The starting design was a 122-residue nanobody (VHH) modelled against a RidA family protein from Pseudomonadota.

Target: MAEIRRLQSNPRMSGAVVHNGVVSLSGQVAIDHRGGVVADQVREVLERIDLLLAEAGADKSRLLTANLYLADIASLGVLNAAWDRWVVPGCTPTRTTIQAVLASPDYAVEIAVTAALD

Starting design: QLQLVESGGGLVQAGGSLRLSCTASGFTGRAGWFRQGPGKEREFVASISYFGGRTYYADSVKGRFTISRDNAKNTLYLQMNSLKSEDTAVYYCATQYFGDDDIYNERFYSYWGKGTRVTVSS

A model of the two together, with the target as the first chain:
Amino acid sequence: MAEIRRLQSNPRMSGAVVHNGVVSLSGQVAIDHRGGVVADQVREVLERIDLLLAEAGADKSRLLTANLYLADIASLGVLNAAWDRWVVPGCTPTRTTIQAVLASPDYAVEIAVTAALD
Amino acid sequence: QLQLVESGGGLVQAGGSLRLSCTASGFTGRAGWFRQGPGKEREFVASISYFGGRTYYADSVKGRFTISRDNAKNTLYLQMNSLKSEDTAVYYCATQYFGDDDIYNERFYSYWGKGTRVTVSS
């Protein structure tokens, strides 16, 4: 039976779940830069992803999938500029990007990823 | 797993100061301090966001305690000034990965240290 590892868990959810050599992250939003400009929020979200992948033993060269949610699709250019600087050449994940109403009006972006651990 | 280790507790006279430290193998989110006095339930003391831009304090410690962090050293600090006998407690550091909405609720902190004892004598 494959073990399920749960990282950064609380009664509502886990920050990361590892099963069968795949780590899945909950959607990441900006906390420090909450309510701030979209560029700062994207930078924080990508840094939070880096930290949580590292805790799980993975990194962004191992990304598999990415779901990107924008409060305003007009911010796509700002998102892509930061994203393109952040990804590892040759190691880009599958990507879906849409506009959505996020859990708080203070959030400009939310990103959920999966990565390979094996 | 993330391991948190508190230090800096001890015996101090009322009016005095102590600085608590919490060292972790890595902080990935909000970090905070809780305390448990004799015969009491554990209570929130202070918290700080990962990048340090948002701090929160229990009313009972505002103006006397200062939380800070040094992410390069993976260290959280609690500077405690003007100590009172009612500050006597075991102080715990803890981390919370998610959001501002549950910062006061210990159930939403994912990793905890074993605590360091602070005794304030009159």

All structures and effects on binding were computed, not measured. Residues are numbered sequentially along each chain, not by an antibody scheme.

Binder residues 49–54 lay along the target loop around Asp32, with the binder's Phe51 reaching the target's helical Glu44 and Glu47. Binder Tyr97 sat among target Gln8, Gln28, Arg48 and Leu52, while binder Phe98 covered target Met13 to Gly15. The binder's Phe108, Ser110 and Tyr111 followed the target loop from Gln8 to Arg12.

The first replacement, D100E, was predicted to match the starting design. Binder Asp100 had only grazed target Ile31 and Arg34, whereas the longer glutamate formed a salt bridge with target Arg12. Packing against target Leu51 and Arg48 was lost elsewhere, perhaps cancelling the gain. The starting design remained the running best.

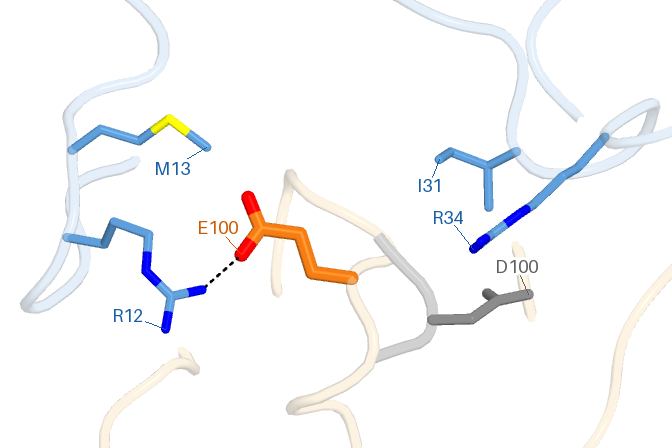
D100E is shown near target Arg12, Ile31 and Arg34, with the old side chain gray, the new one orange and target residues blue. Here and below, any dashes link polar atoms that lie close in one sampled model; a bond that most other predictions lack is treated as absent in the text.

The Y97L/S110F change seemed to hurt predicted binding severely. Binder Tyr97 had hydrogen-bonded to target Gln28, and binder Ser110 to the backbone of target Ser9. Neither new side chain could make such bonds, but the variant could not be placed reliably, and neither replacement could be blamed alone.

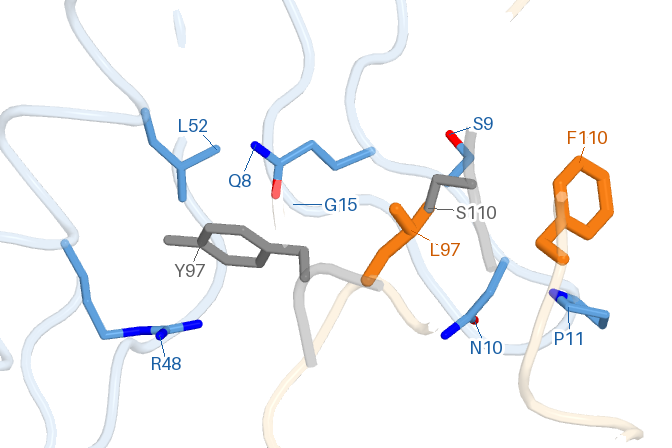
Y97L/S110F is shown with target Gln8, Ser9, Arg48 and Leu52.

When Y97Q was put into the binder, predicted affinity fell. Glutamine kept the hydrogen bonds to target Gln28 and Arg48 but no longer packed against either residue. This suggested that the ring's broad surface supplied something those bonds did not.

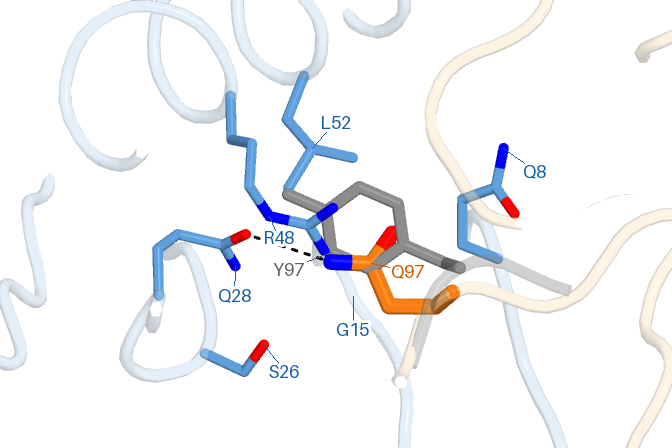
Y97Q is shown among target Gln8, Gln28, Arg48 and Leu52.

Scoring G52L suggested better predicted binding. Binder Gly52 had offered only a backbone hydrogen bond to target Asp32; leucine kept it and added a side chain resting on target Asp32 and His33. Binder Phe51 also gained contact with target Arg48, although binder Gly53 and Arg54 each lost a hydrogen bond. The added packing apparently outweighed those losses, and G52L was carried forward.

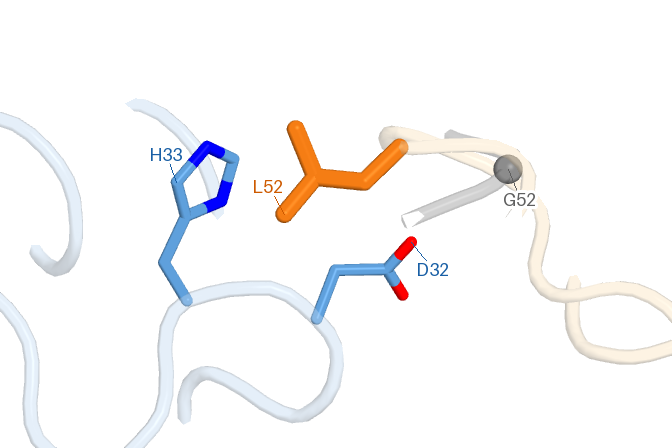
G52L is shown beside target Asp32 and His33.

In the next step, F98I was computed to stand level with the running best. Binder Phe98 had touched target Met13, Ser14, Gly15 and Ser26, of which isoleucine retained Met13 and Gly15. Binder Tyr97 also lost its contacts with target Gln28. A ring thus appeared dispensable at position 98, but the replacement was not kept.

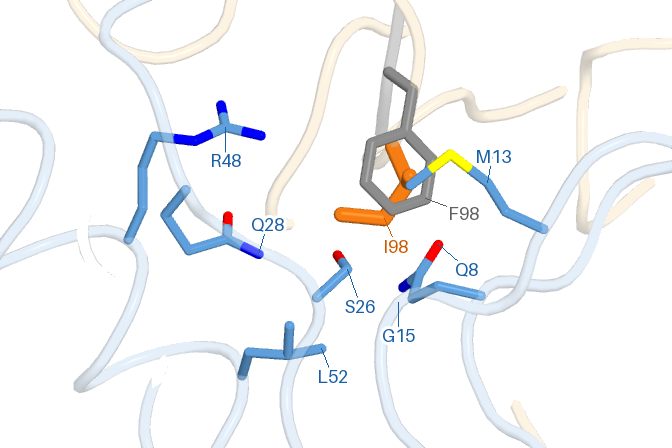
F98I is shown with target Met13, Gly15, Ser26 and Gln28.

The Y97H change seemed to make little difference to predicted binding and was not adopted. Like tyrosine, histidine lay against target Gln8 and Leu52 and hydrogen-bonded to target Gln28, though it traded packing on target Arg48 for a side-chain hydrogen bond. Given the glutamine result, a flat ring was plausibly the useful feature.

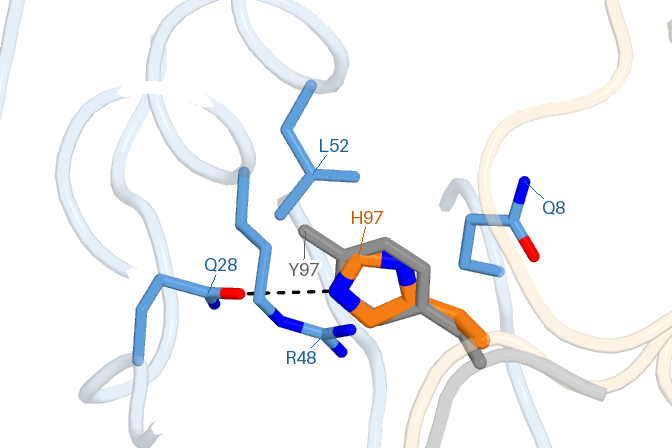
Y97H is shown among target Gln8, Gln28, Arg48 and Leu52.

With F51K/Y97I in the binder, expected affinity fell sharply. The pair removed the ring lying on target Glu44 and Glu47 and the ring between target Gln8 and Leu52. No dependable binding arrangement emerged, so the new contacts and each replacement's share of the loss remained unknown.

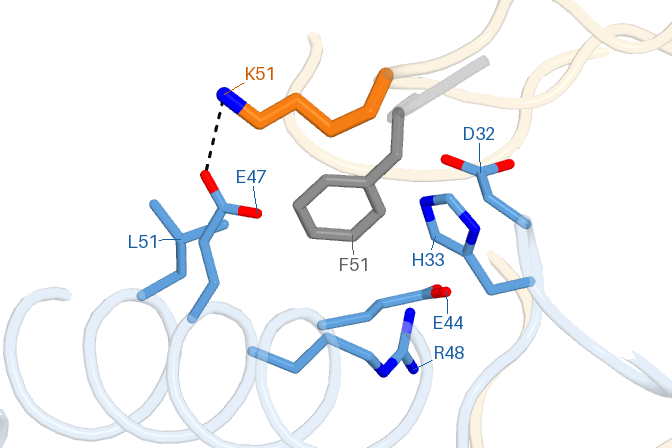
F51K is shown near target Asp32, Glu44, Glu47 and Arg48.

Evaluating D100T pointed to poorer predicted binding. Binder Asp100 had brushed target Ile31, Arg34 and Tyr107, while threonine made no persistent contact. Such faint contacts explained little, but because glutamate had been tolerated, a negative charge near the target's arginines may have mattered.

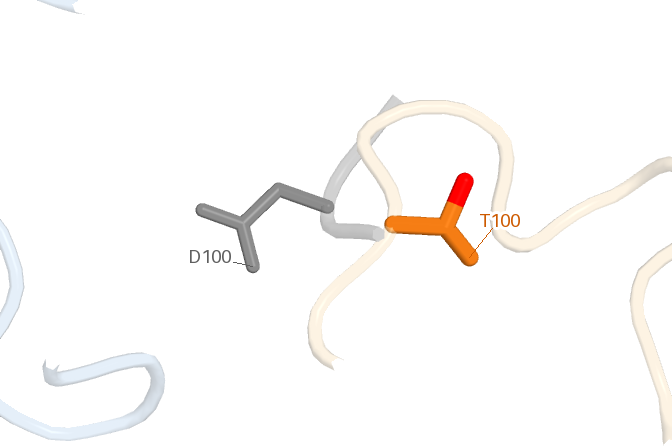
D100T is shown with the old binder laid onto the new pose and no target residue near enough to draw.

The Y97D replacement was predicted to fall far short of the running best. Aspartate formed a salt bridge with target Arg48, yet gave up tyrosine's packing on target Gln28, Arg48 and Leu52. New contacts elsewhere did not compensate. A short, charged group probably paid heavily for shedding water in a partly hydrophobic site.

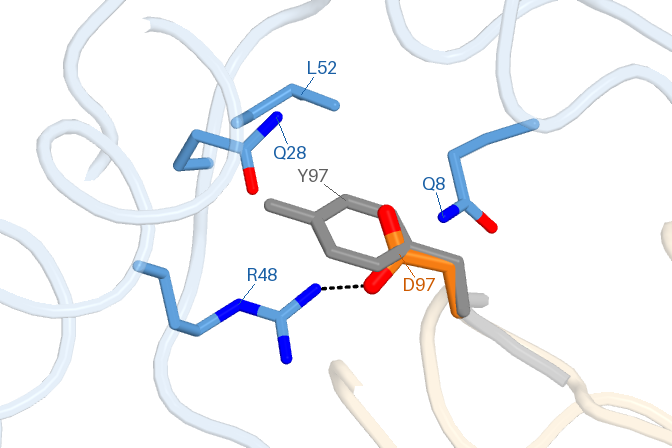
Y97D is shown among target Gln8, Gln28, Arg48 and Leu52.

The Y111K change appeared to weaken modelled binding. Binder Tyr111 had leaned on target Gln8 and hydrogen-bonded to both its backbone and target Glu55. Lysine could in principle have paired with that glutamate, but found no lasting partner. The rigid tyrosine was presumably better shaped to span the two residues.

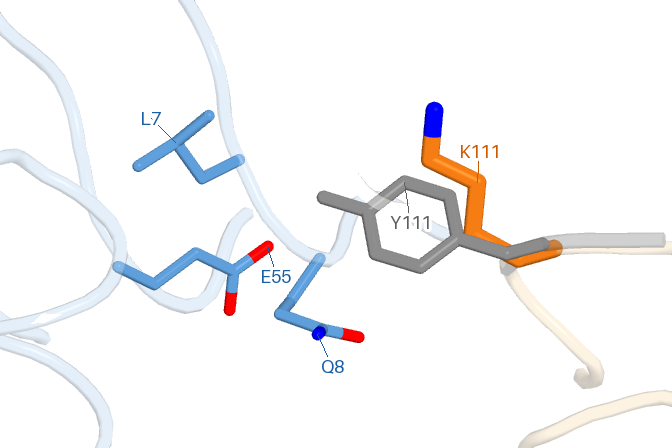
Y111K is shown with target Leu7, Gln8 and Glu55.

When F51Y was introduced, predicted affinity dropped. Tyrosine made the same contacts as phenylalanine with target Asp32, Glu44, Glu47 and Arg48, so these did not explain the result. The added hydroxyl may have been partly buried without a partner.

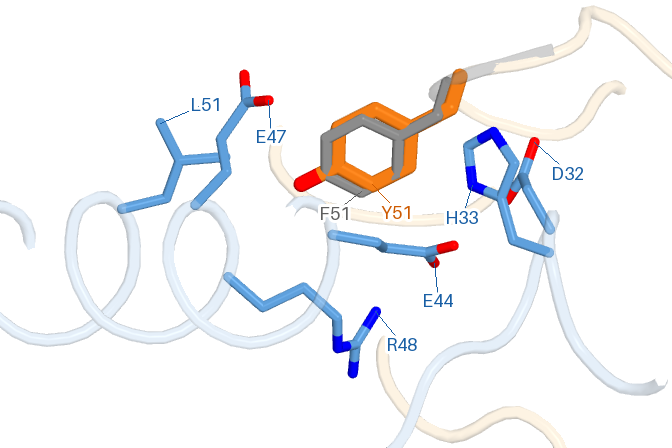
F51Y is shown against target Asp32, Glu44, Glu47 and Arg48.

Scoring Y97Q/F108L indicated poorer computed binding. Binder Gln97 still hydrogen-bonded to target Gln28 but packed only against target Gln8. Binder Leu108 gained a backbone hydrogen bond to target Asn10 while losing phenylalanine's packing on target Asn10 and Pro11. Since Y97Q had already been unfavorable alone, the effect of F108L was unresolved.

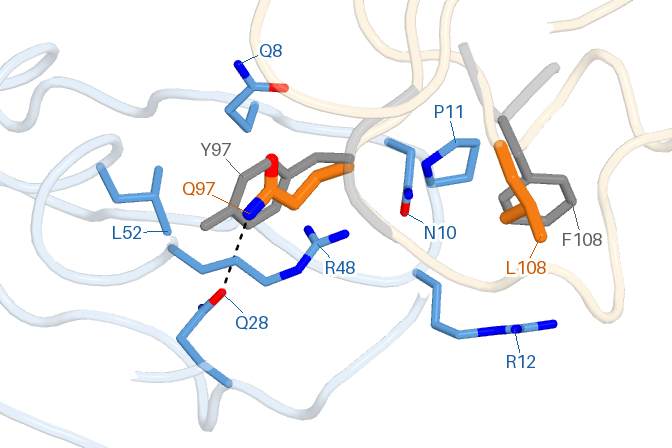
Y97Q/F108L is shown with target Gln8, Asn10, Pro11, Arg12 and Gln28.

F51N was predicted to underperform the running best. Asparagine hydrogen-bonded to target Glu47 but lost the ring's packing on that residue and target Arg48. Together with F51Y, this implied that the charged patch preferred a nonpolar partner for the carbon portions of its side chains.

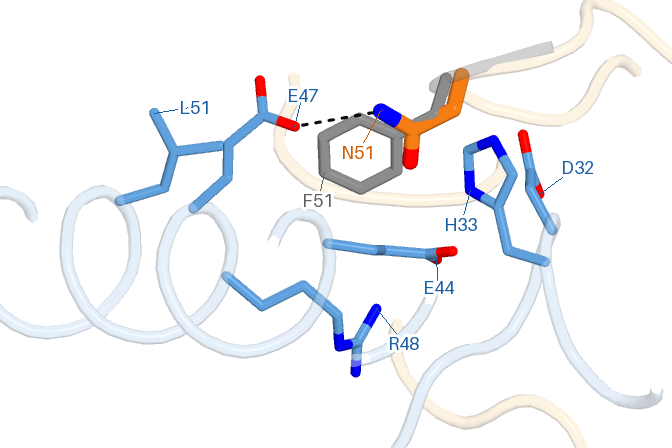
F51N is shown against target Asp32, Glu44, Glu47 and Arg48.

The F98M change seemed to help predicted binding, and it joined G52L in the running best. Methionine packed only against target Met13, a narrower footprint than phenylalanine's, while binder Asp100 gained a hydrogen bond to target Tyr107. The direct contacts did not account for the gain; a flexible side chain may have let the binder loop settle better.

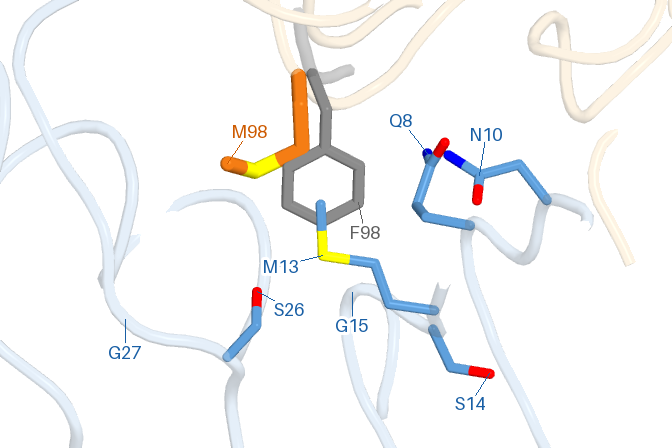
F98M is shown with target Met13, Ser14, Gly15 and Ser26.

When F108W was put into the binder, expected affinity rose, and the replacement was kept. Tryptophan lay on the same target residues as phenylalanine: Asn10, Pro11 and Arg12. No new partner explained the improvement, though the larger ring may have covered this loop more fully.

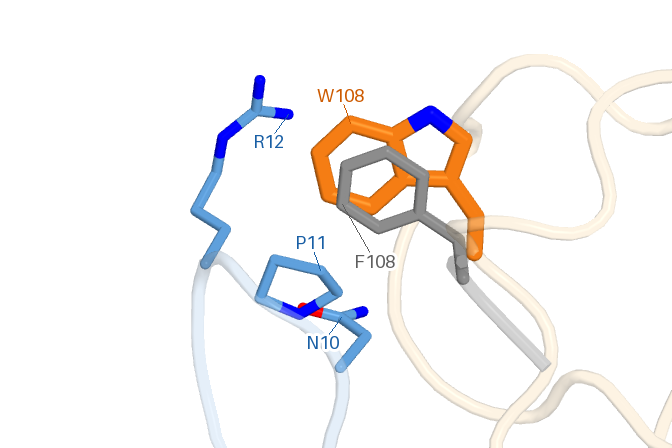
F108W is shown beside target Asn10, Pro11 and Arg12.

Assessing Y97F/G99M suggested better modelled binding, and both replacements were retained. Binder Phe97 lost tyrosine's hydrogen bond to the backbone of target Arg48 but extended its packing to target Leu51. Binder Gly99 had just reached target Ile31, whereas methionine also lightly touched target Asn10, Arg12 and Met13. Either replacement, or both, could have produced the gain.

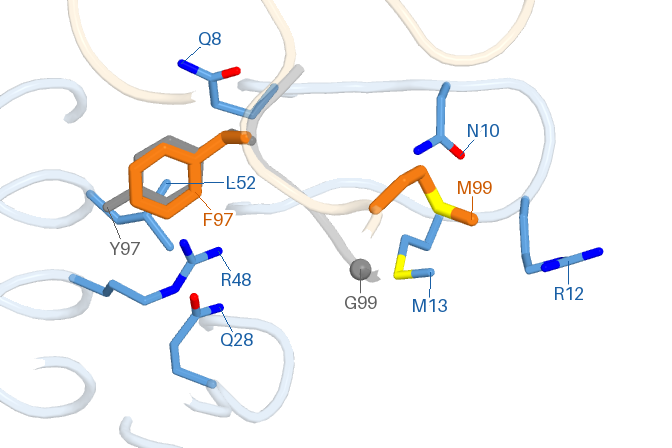
Y97F/G99M is shown with target Gln8, Asn10, Arg12, Met13, Arg48 and Leu52.

The best design overall carried G52L/Y97F/F98M/G99M/F108W. It was predicted to bind far better than the starting design, with a confidently modelled interface.

Final design: QLQLVESGGGLVQAGGSLRLSCTASGFTGRAGWFRQGPGKEREFVASISYFLGRTYYADSVKGRFTISRDNAKNTLYLQMNSLKSEDTAVYYCATQFMMDDDIYNERWYSYWGKGTRVTVSS

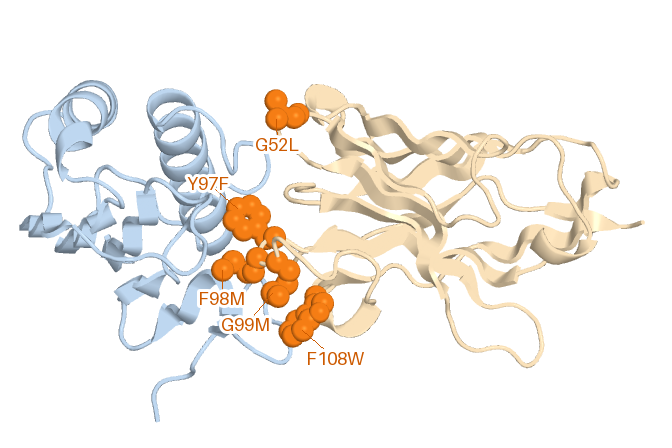
The final complex is shown with the target pale blue, the binder pale orange and the side chains that differ from the start as orange spheres.

The predictions favored nonpolar and aromatic packing, even against polar parts of this target. In the binder, that meant phenylalanine at 51 against the target's Glu44–Arg48 stretch, leucine at 52 on target Asp32 and His33, and a ring at 97 between target Gln8, Arg48 and Leu52. They also favored flexible methionine at 98 beside target Met13 and a large aromatic at 108 over target Asn10 to Arg12. The polar groups worth keeping were binder Tyr111, linking target Gln8 and Glu55, and an acid at binder position 100, which in the final design paired with target Arg34 and Tyr107. The predictions disfavored polar replacements at 51, loss of the ring at 97, threonine at 100 and lysine at 111, and a new salt bridge or hydrogen bond did not reliably repay lost packing.